# Reshaping a minibinder against a Lentilactobacillus Fido protein

The target was a Fido domain-containing protein from Lentilactobacillus, possibly a single domain of it. The site lay mostly on helices and mixed hydrophobic with charged side chains.

Target sequence: MNYLTKDDLIEINRLVIAAAQEGTVGVADPHGLETIVQQPSQQFFGREAYPNIWLKAAFLLQKITKKPVFFDGNKRTAFMATAFFLDLNNYSLKVSAQDGQDLVMETTLSADTEEQMVKIALFIKENSTLITR

Starting minibinder, 65 residues: VSEFLRAAFREFIRLLEDLVETNPSSRVRRIASFFVREFRENPDEYIRLFFGGLAGNGAFRRWLQ

However plausible they look, all structures and binding effects here were computed, not measured.

## 1. Phe35 to Trp, Phe50 to Trp

For the binder carrying both tryptophans, predicted association was strongly disfavored relative to the start, which remained the current lead. Phe35 (helix 2) and Phe50 (helix 3) had both rested against target Val16 and Met80. Trp35 lost target Ile12, while Trp50 gained target Ala19. The larger rings may have crowded this shared patch.

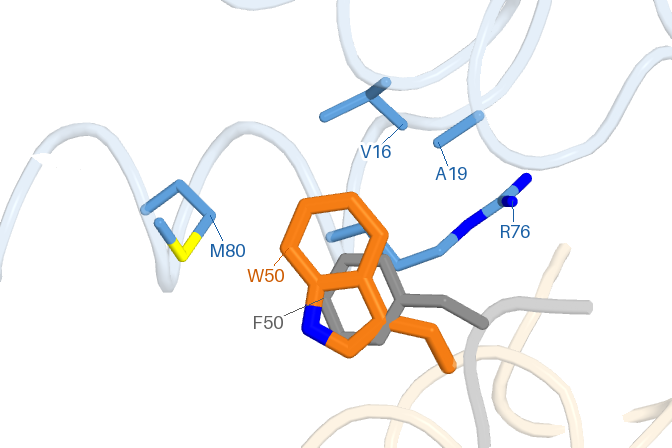
Phe50 to Trp, old side chain gray and new orange, with target Val16, Ala19, Arg76 and Met80 in blue. Each close-up shows one of several predicted models, with close polar atoms joined by dashes; the text follows the consensus of the predictions, so the two can differ.

## 2. Ala8 to Gln, Phe12 to Met

With these helix 1 substitutions, the mutant was predicted to bind much like the current lead and was not kept. Gln8 only grazed target Gln21. Met12 retained target Ala19 but gave up Leu15 and Ala18, suggesting that the ring's broader coverage was dispensable.

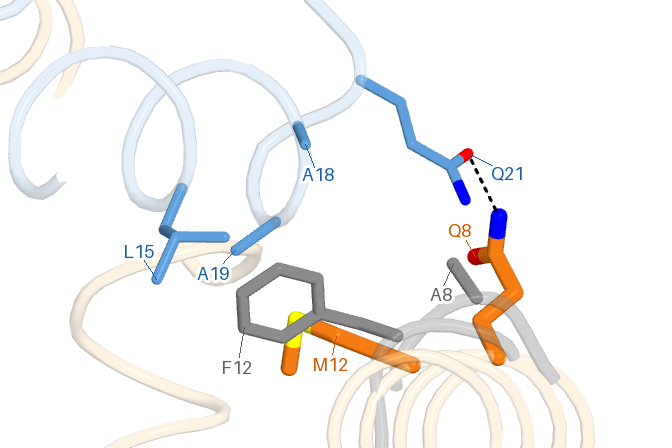
Phe12 to Met and Ala8 to Gln, with target Leu15, Ala18, Ala19 and Gln21.

## 3. Arg27 to Phe, Phe50 to Val

Following these substitutions, the binder was expected to bind far less tightly. Arg27, on helix 2, had formed a salt bridge with target Asp8 and a hydrogen bond to the target's Tyr3 backbone. Phenylalanine could supply neither, and valine shortened a packing side chain, but no reliable pose emerged to show what mattered.

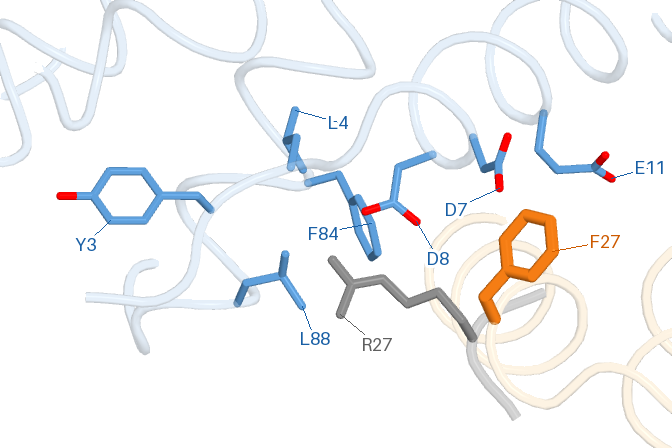
Arg27 to Phe, with target Tyr3, Asp8, Leu88 and neighbors.

## 4. Phe12 to Val, Arg27 to Gln

When the binder took on this pair, modelled engagement was roughly preserved, and the lead stayed. Val12 kept only target Ala19. Gln27 hydrogen-bonded to target Asp8 and the Asp7 backbone, while binder Arg30 switched its salt bridge from target Asp87 to Asp8, perhaps compensating for the missing charge.

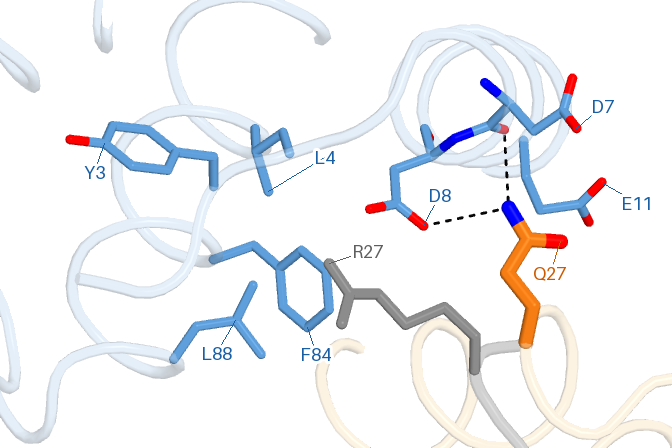
Arg27 to Gln, with target Tyr3, Asp7, Asp8 and neighbors.

## 5. Leu49 to His, Arg62 to Tyr

Predicted association for this mutant was about on par with the current lead, which was retained. On helix 3, His49 kept leucine's contacts with target Ala97 and Gln98 and added hydrogen bonds to Gln98 and Gln101. Tyr62, on helix 4, found no lasting partner. The new bonds may merely have replaced bonds to water.

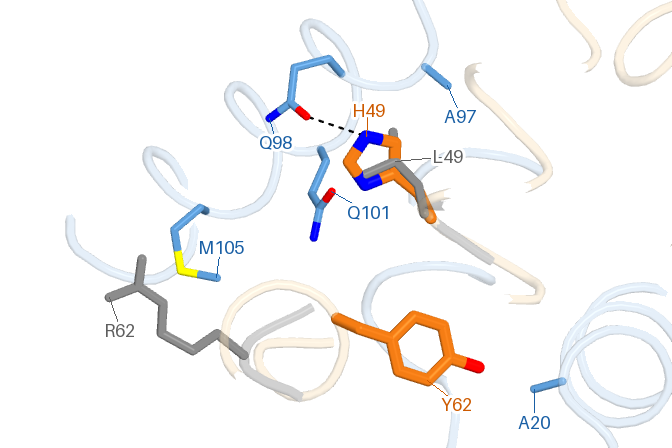
Leu49 to His and Arg62 to Tyr, with target Ala97, Gln98, Gln101 and Met105.

## 6. Phe35 to His, Glu45 to Tyr

This pair was predicted to bind much more loosely. Tyr45, on helix 3, added contact with target Val95, but His35 kept only target Leu15, losing Ile12, Val16 and Met80. A polar ring on that hydrophobic surface seemed the likelier cost, though neither substitution was tested alone.

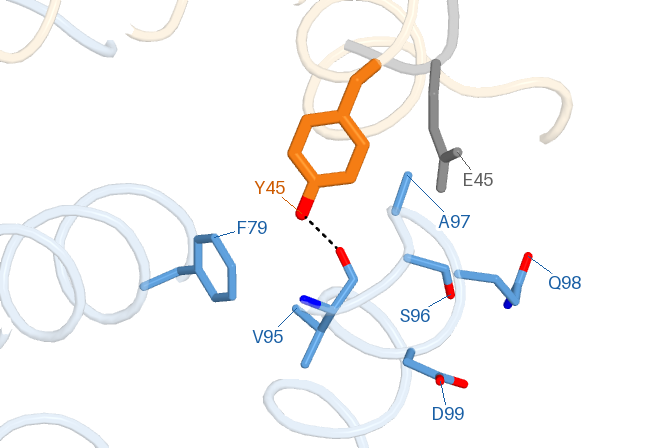
Glu45 to Tyr, with target Val95, Ser96, Ala97 and neighbors.

## 7. Glu38 to Lys, Glu45 to Arg, Ala59 to Gly

After these substitutions, the binder was expected to hold less tightly. Lys38 hydrogen-bonded to target Ser92 and the Leu93 backbone, and Arg45 to the target's Val95 backbone, while Gly59 made no steady contact. However, binder Arg27 lost target Tyr3 and Leu88, and binder Arg30 lost its bridge to target Asp87, possibly outweighing those gains.

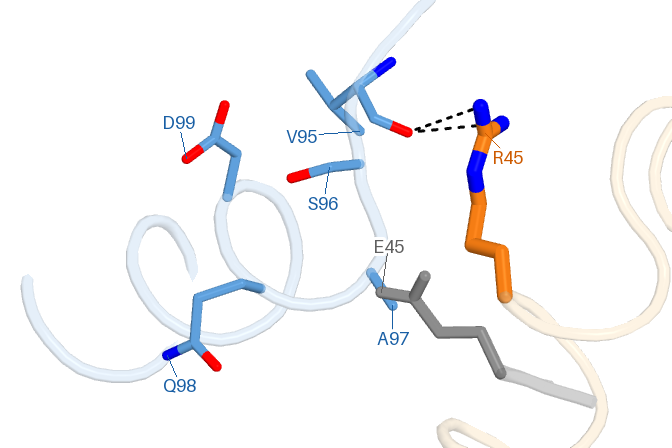
Glu45 to Arg, with target Val95 through Asp99.

## 8. Ile31 to Arg, Leu49 to Gln

With this pair, computed engagement was severely impaired. Ile31, on helix 2, had nestled against target Asp8, Glu11 and Phe84, and Leu49 against target Ala97 and Gln98. The mutant could not be placed with confidence. Despite the nearby acids, arginine may have fitted poorly where a compact hydrophobic group had been.

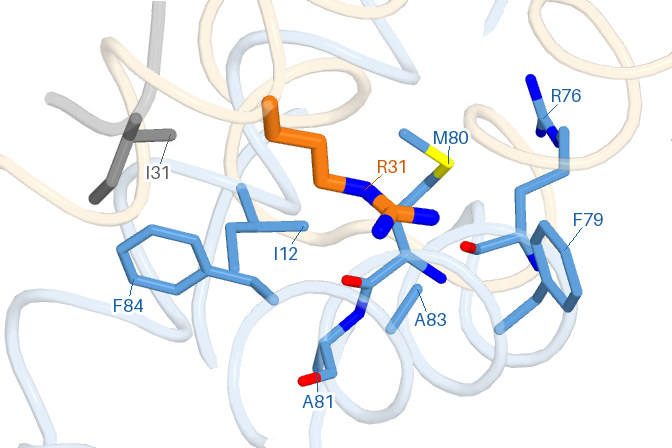
Ile31 to Arg, laid onto the earlier pose, with target Ile12, Met80, Phe84 and neighbors.

## 9. Ile31 to Gln, Glu38 to Pro

For the binder carrying these substitutions, predicted association was strongly disfavored, again without a trustworthy pose. Glu38 had only brushed target Met80, but proline could have distorted helix 2, while glutamine made position 31 polar. Either might explain the drop.

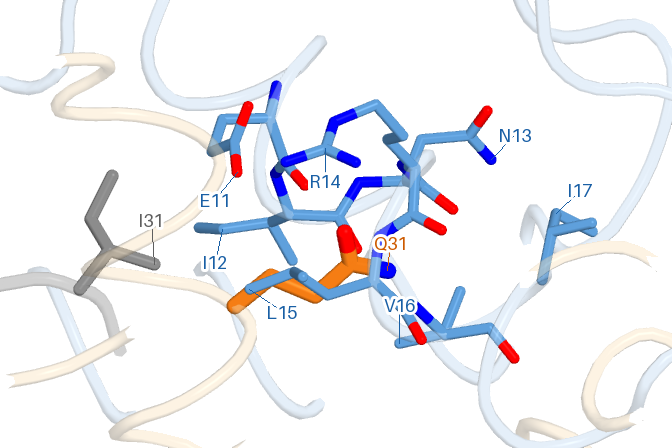
Ile31 to Gln, laid onto the earlier pose, with target Glu11 through Ile17.

## 10. Phe50 to Leu, Phe51 to Leu

With two leucines on helix 3, the mutant was predicted to bind more tightly and became the current lead. Leu50 kept target Arg76 but released Val16 and Met80, and Leu51 kept target Ala19. Binder Tyr46 now reached target Met80, and binder Arg48 met target Ala97 while its backbone hydrogen-bonded to target Gln101. Smaller hydrophobic side chains may have let the helix seat better.

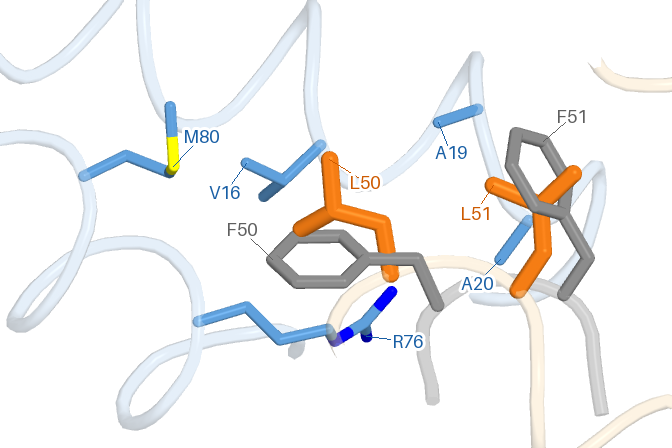
Phe50 to Leu and Phe51 to Leu, with target Val16, Ala19, Ala20, Arg76 and Met80.

## 11. Arg6 to Glu, Asn23 to Ser, Arg30 to Ala

Following these substitutions, binding was predicted to be weaker than in the new lead. Positions 6 and 23 had no steady target contact before or after. On helix 2, Ala30 lost arginine's bridge to target Asp87 and most of its packing against Phe84, a plausible but unisolated cause.

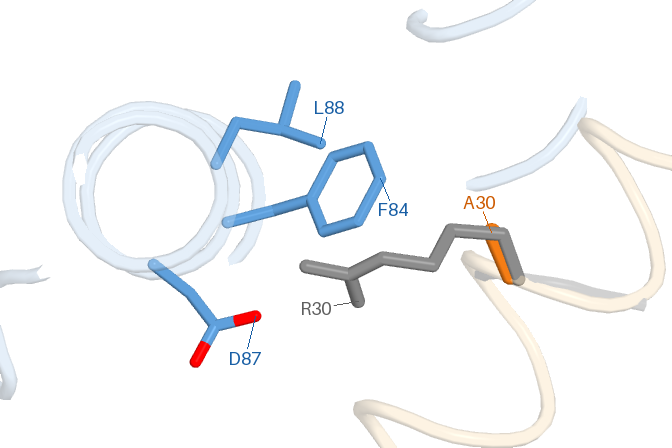
Arg30 to Ala, with target Phe84, Asp87 and Leu88.

## 12. Leu15 to Lys, Leu19 to Arg, Arg27 to Lys

Once the binder took on this trio, modelled engagement was impaired. On helix 1, Lys15 stayed off the interface, but Arg19 approached target Arg14, probably a repulsive pairing. Lys27 did not reproduce the bridge to target Asp8, and binder Val28 and Arg30 also lost contacts.

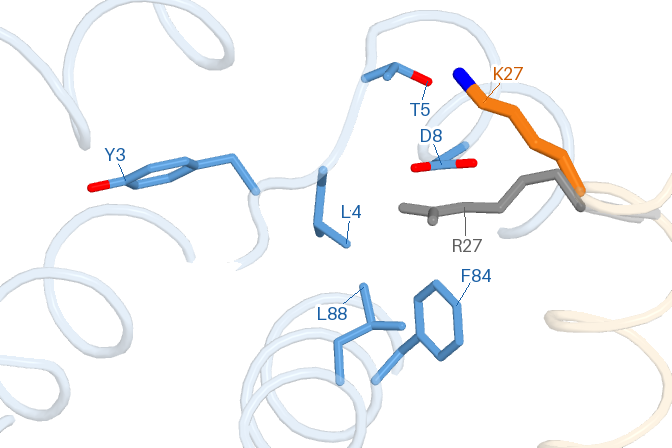
Arg27 to Lys, with target Tyr3, Thr5, Asp8 and neighbors.

## 13. Leu16 to Phe, Phe34 to Val

Association of this mutant was predicted to be strongly disfavored. Phe16, on helix 1, kept target Leu15 and added Ala19. Val34, on helix 2, still touched target Ala83, Phe84 and Asp87. Those contacts hardly explained so large a fall, though valine covers less surface and favors helices less than phenylalanine.

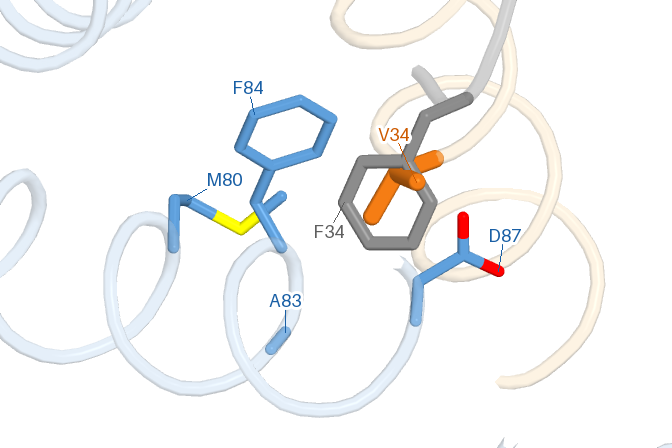
Phe34 to Val, with target Met80, Ala83, Phe84 and Asp87.

## 14. Arg30 to Tyr, Leu49 to Thr

This mutant was computed to bind more loosely. Tyr30 lay against target Phe84 and Leu88, trading the Asp87 salt bridge for a hydrogen bond. Leu49 had packed against target Phe79 and Ala97, whereas Thr49 scarcely reached the surface, perhaps being too short.

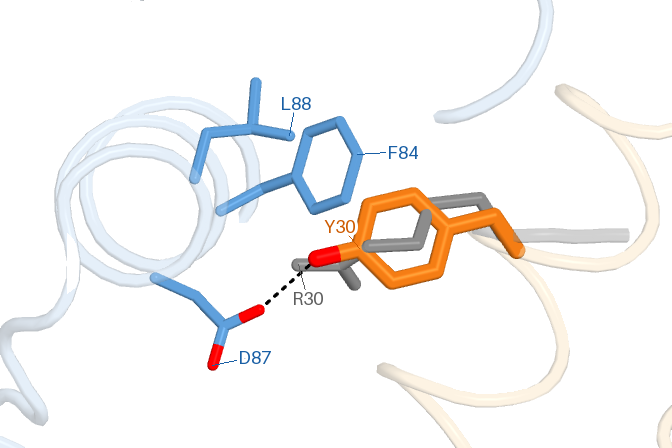
Arg30 to Tyr, with target Phe84, Asp87 and Leu88.

## 15. Arg48 to Trp, Leu54 to Trp

After these helix 3 substitutions, the binder was expected to bind less tightly. Trp48 lost the packing against target Ala97 and the backbone hydrogen bond to Gln101. Trp54, like leucine before it, only skimmed target Ala20, so the added bulk apparently found little to grip.

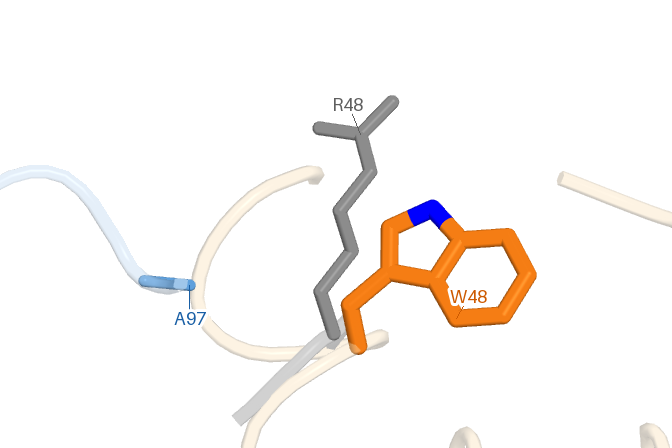
Arg48 to Trp, with target Ala97.

## 16. Phe34 to Lys, Arg37 to Asp, Glu41 to Asp

With these helix 2 substitutions, predicted engagement was severely impaired, and no dependable pose remained. Phe34 had covered target Ala83 and Phe84, while Arg37 and Glu41 had paired with target Asp87 and Lys94, respectively. Charging a hydrophobic contact, reversing one bridging charge and shortening the other could each have contributed.

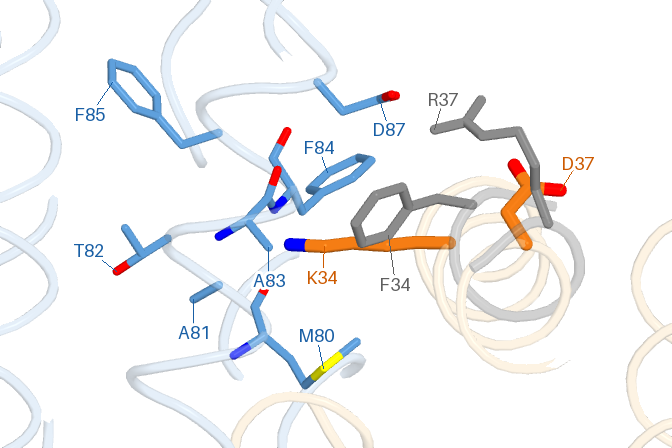
Phe34 to Lys and Arg37 to Asp, laid onto the earlier pose, with target Met80, Ala83, Phe84 and Asp87.

## 17. Arg27 to Pro, Arg30 to Met, Phe39 to Leu

For the binder carrying this trio, computed association was about level with the current lead, which stayed. Pro27 and Met30 made only glancing contacts, and Leu39 had no steady partner. The bridges to target Asp8 and Asp87 thus seemed expendable, perhaps offset by new packing elsewhere, such as binder Ile31 against target Ile12.

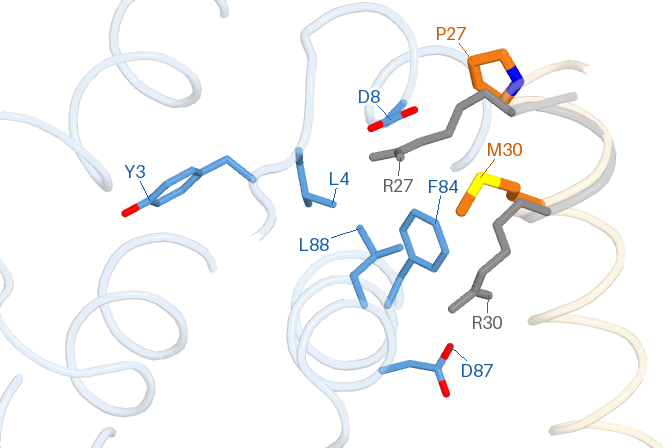
Arg27 to Pro and Arg30 to Met, with target Asp8, Phe84, Asp87 and Leu88.

## 18. Ala7 to Arg, Arg30 to Val, Ala59 to Glu

This mutant was predicted to bind more tightly and became the current lead. Val30 kept target Phe84 without the Asp87 bridge, while Arg7 and Glu59 made no lasting contact. The pose shifted, bringing binder Leu49 onto target Gln101 and binder Leu54 onto target Arg76 and Val104. That packing may explain the gain, but no single substitution could be credited.

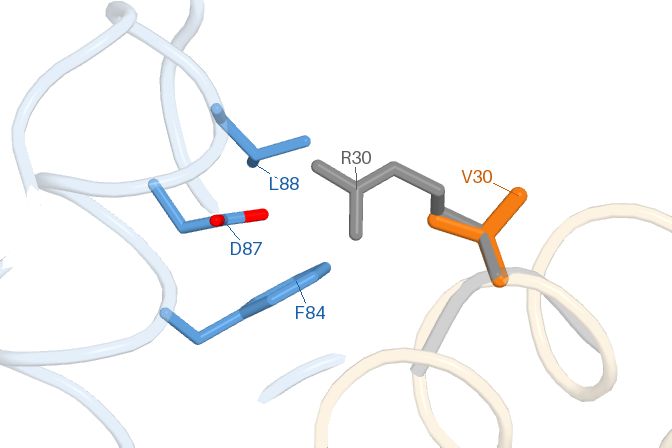
Arg30 to Val, with target Phe84, Asp87 and Leu88.

## What this target wants from a binder

The best design overall was mutant 18, predicted to bind better than the start. It carried Ala7 to Arg, Arg30 to Val, Phe50 to Leu, Phe51 to Leu and Ala59 to Glu.

Final sequence: VSEFLRRAFREFIRLLEDLVETNPSSRVRVIASFFVREFRENPDEYIRLLLGGLAGNGEFRRWLQ

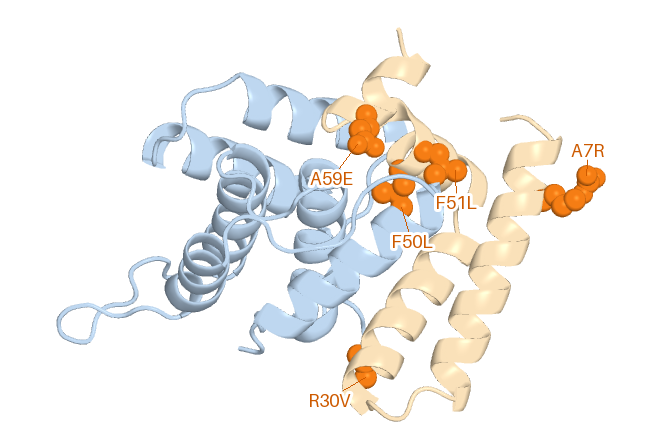
The final complex, target pale blue and binder pale orange, with side chains that differ from the start as orange spheres.

The predictions favored a hydrophobic face on helix 2: Ile31 against target Phe84, Phe34 over target Ala83 and Phe84, and Phe35 among target Ile12, Leu15, Val16 and Met80. Alongside it, binder Arg37 and Glu41 formed salt bridges with target Asp87 and Lys94. On helix 3, they favored leucines at 49, 50, 51 and 54, together covering target Ala19, Arg76, Phe79, Ala97 and Val104, although histidine was tolerated at 49. Binder positions 12, 27 and 30 were more forgiving, with valine at 30 in the best design.

The predictions argued against polar residues at binder positions 31, 34 and 35, shrinking Phe34, tryptophans at 35 or along helix 3, proline in the middle of helix 2, and positive charge beside target Arg14. Because substitutions always came in groups, each of these preferences remained an inference.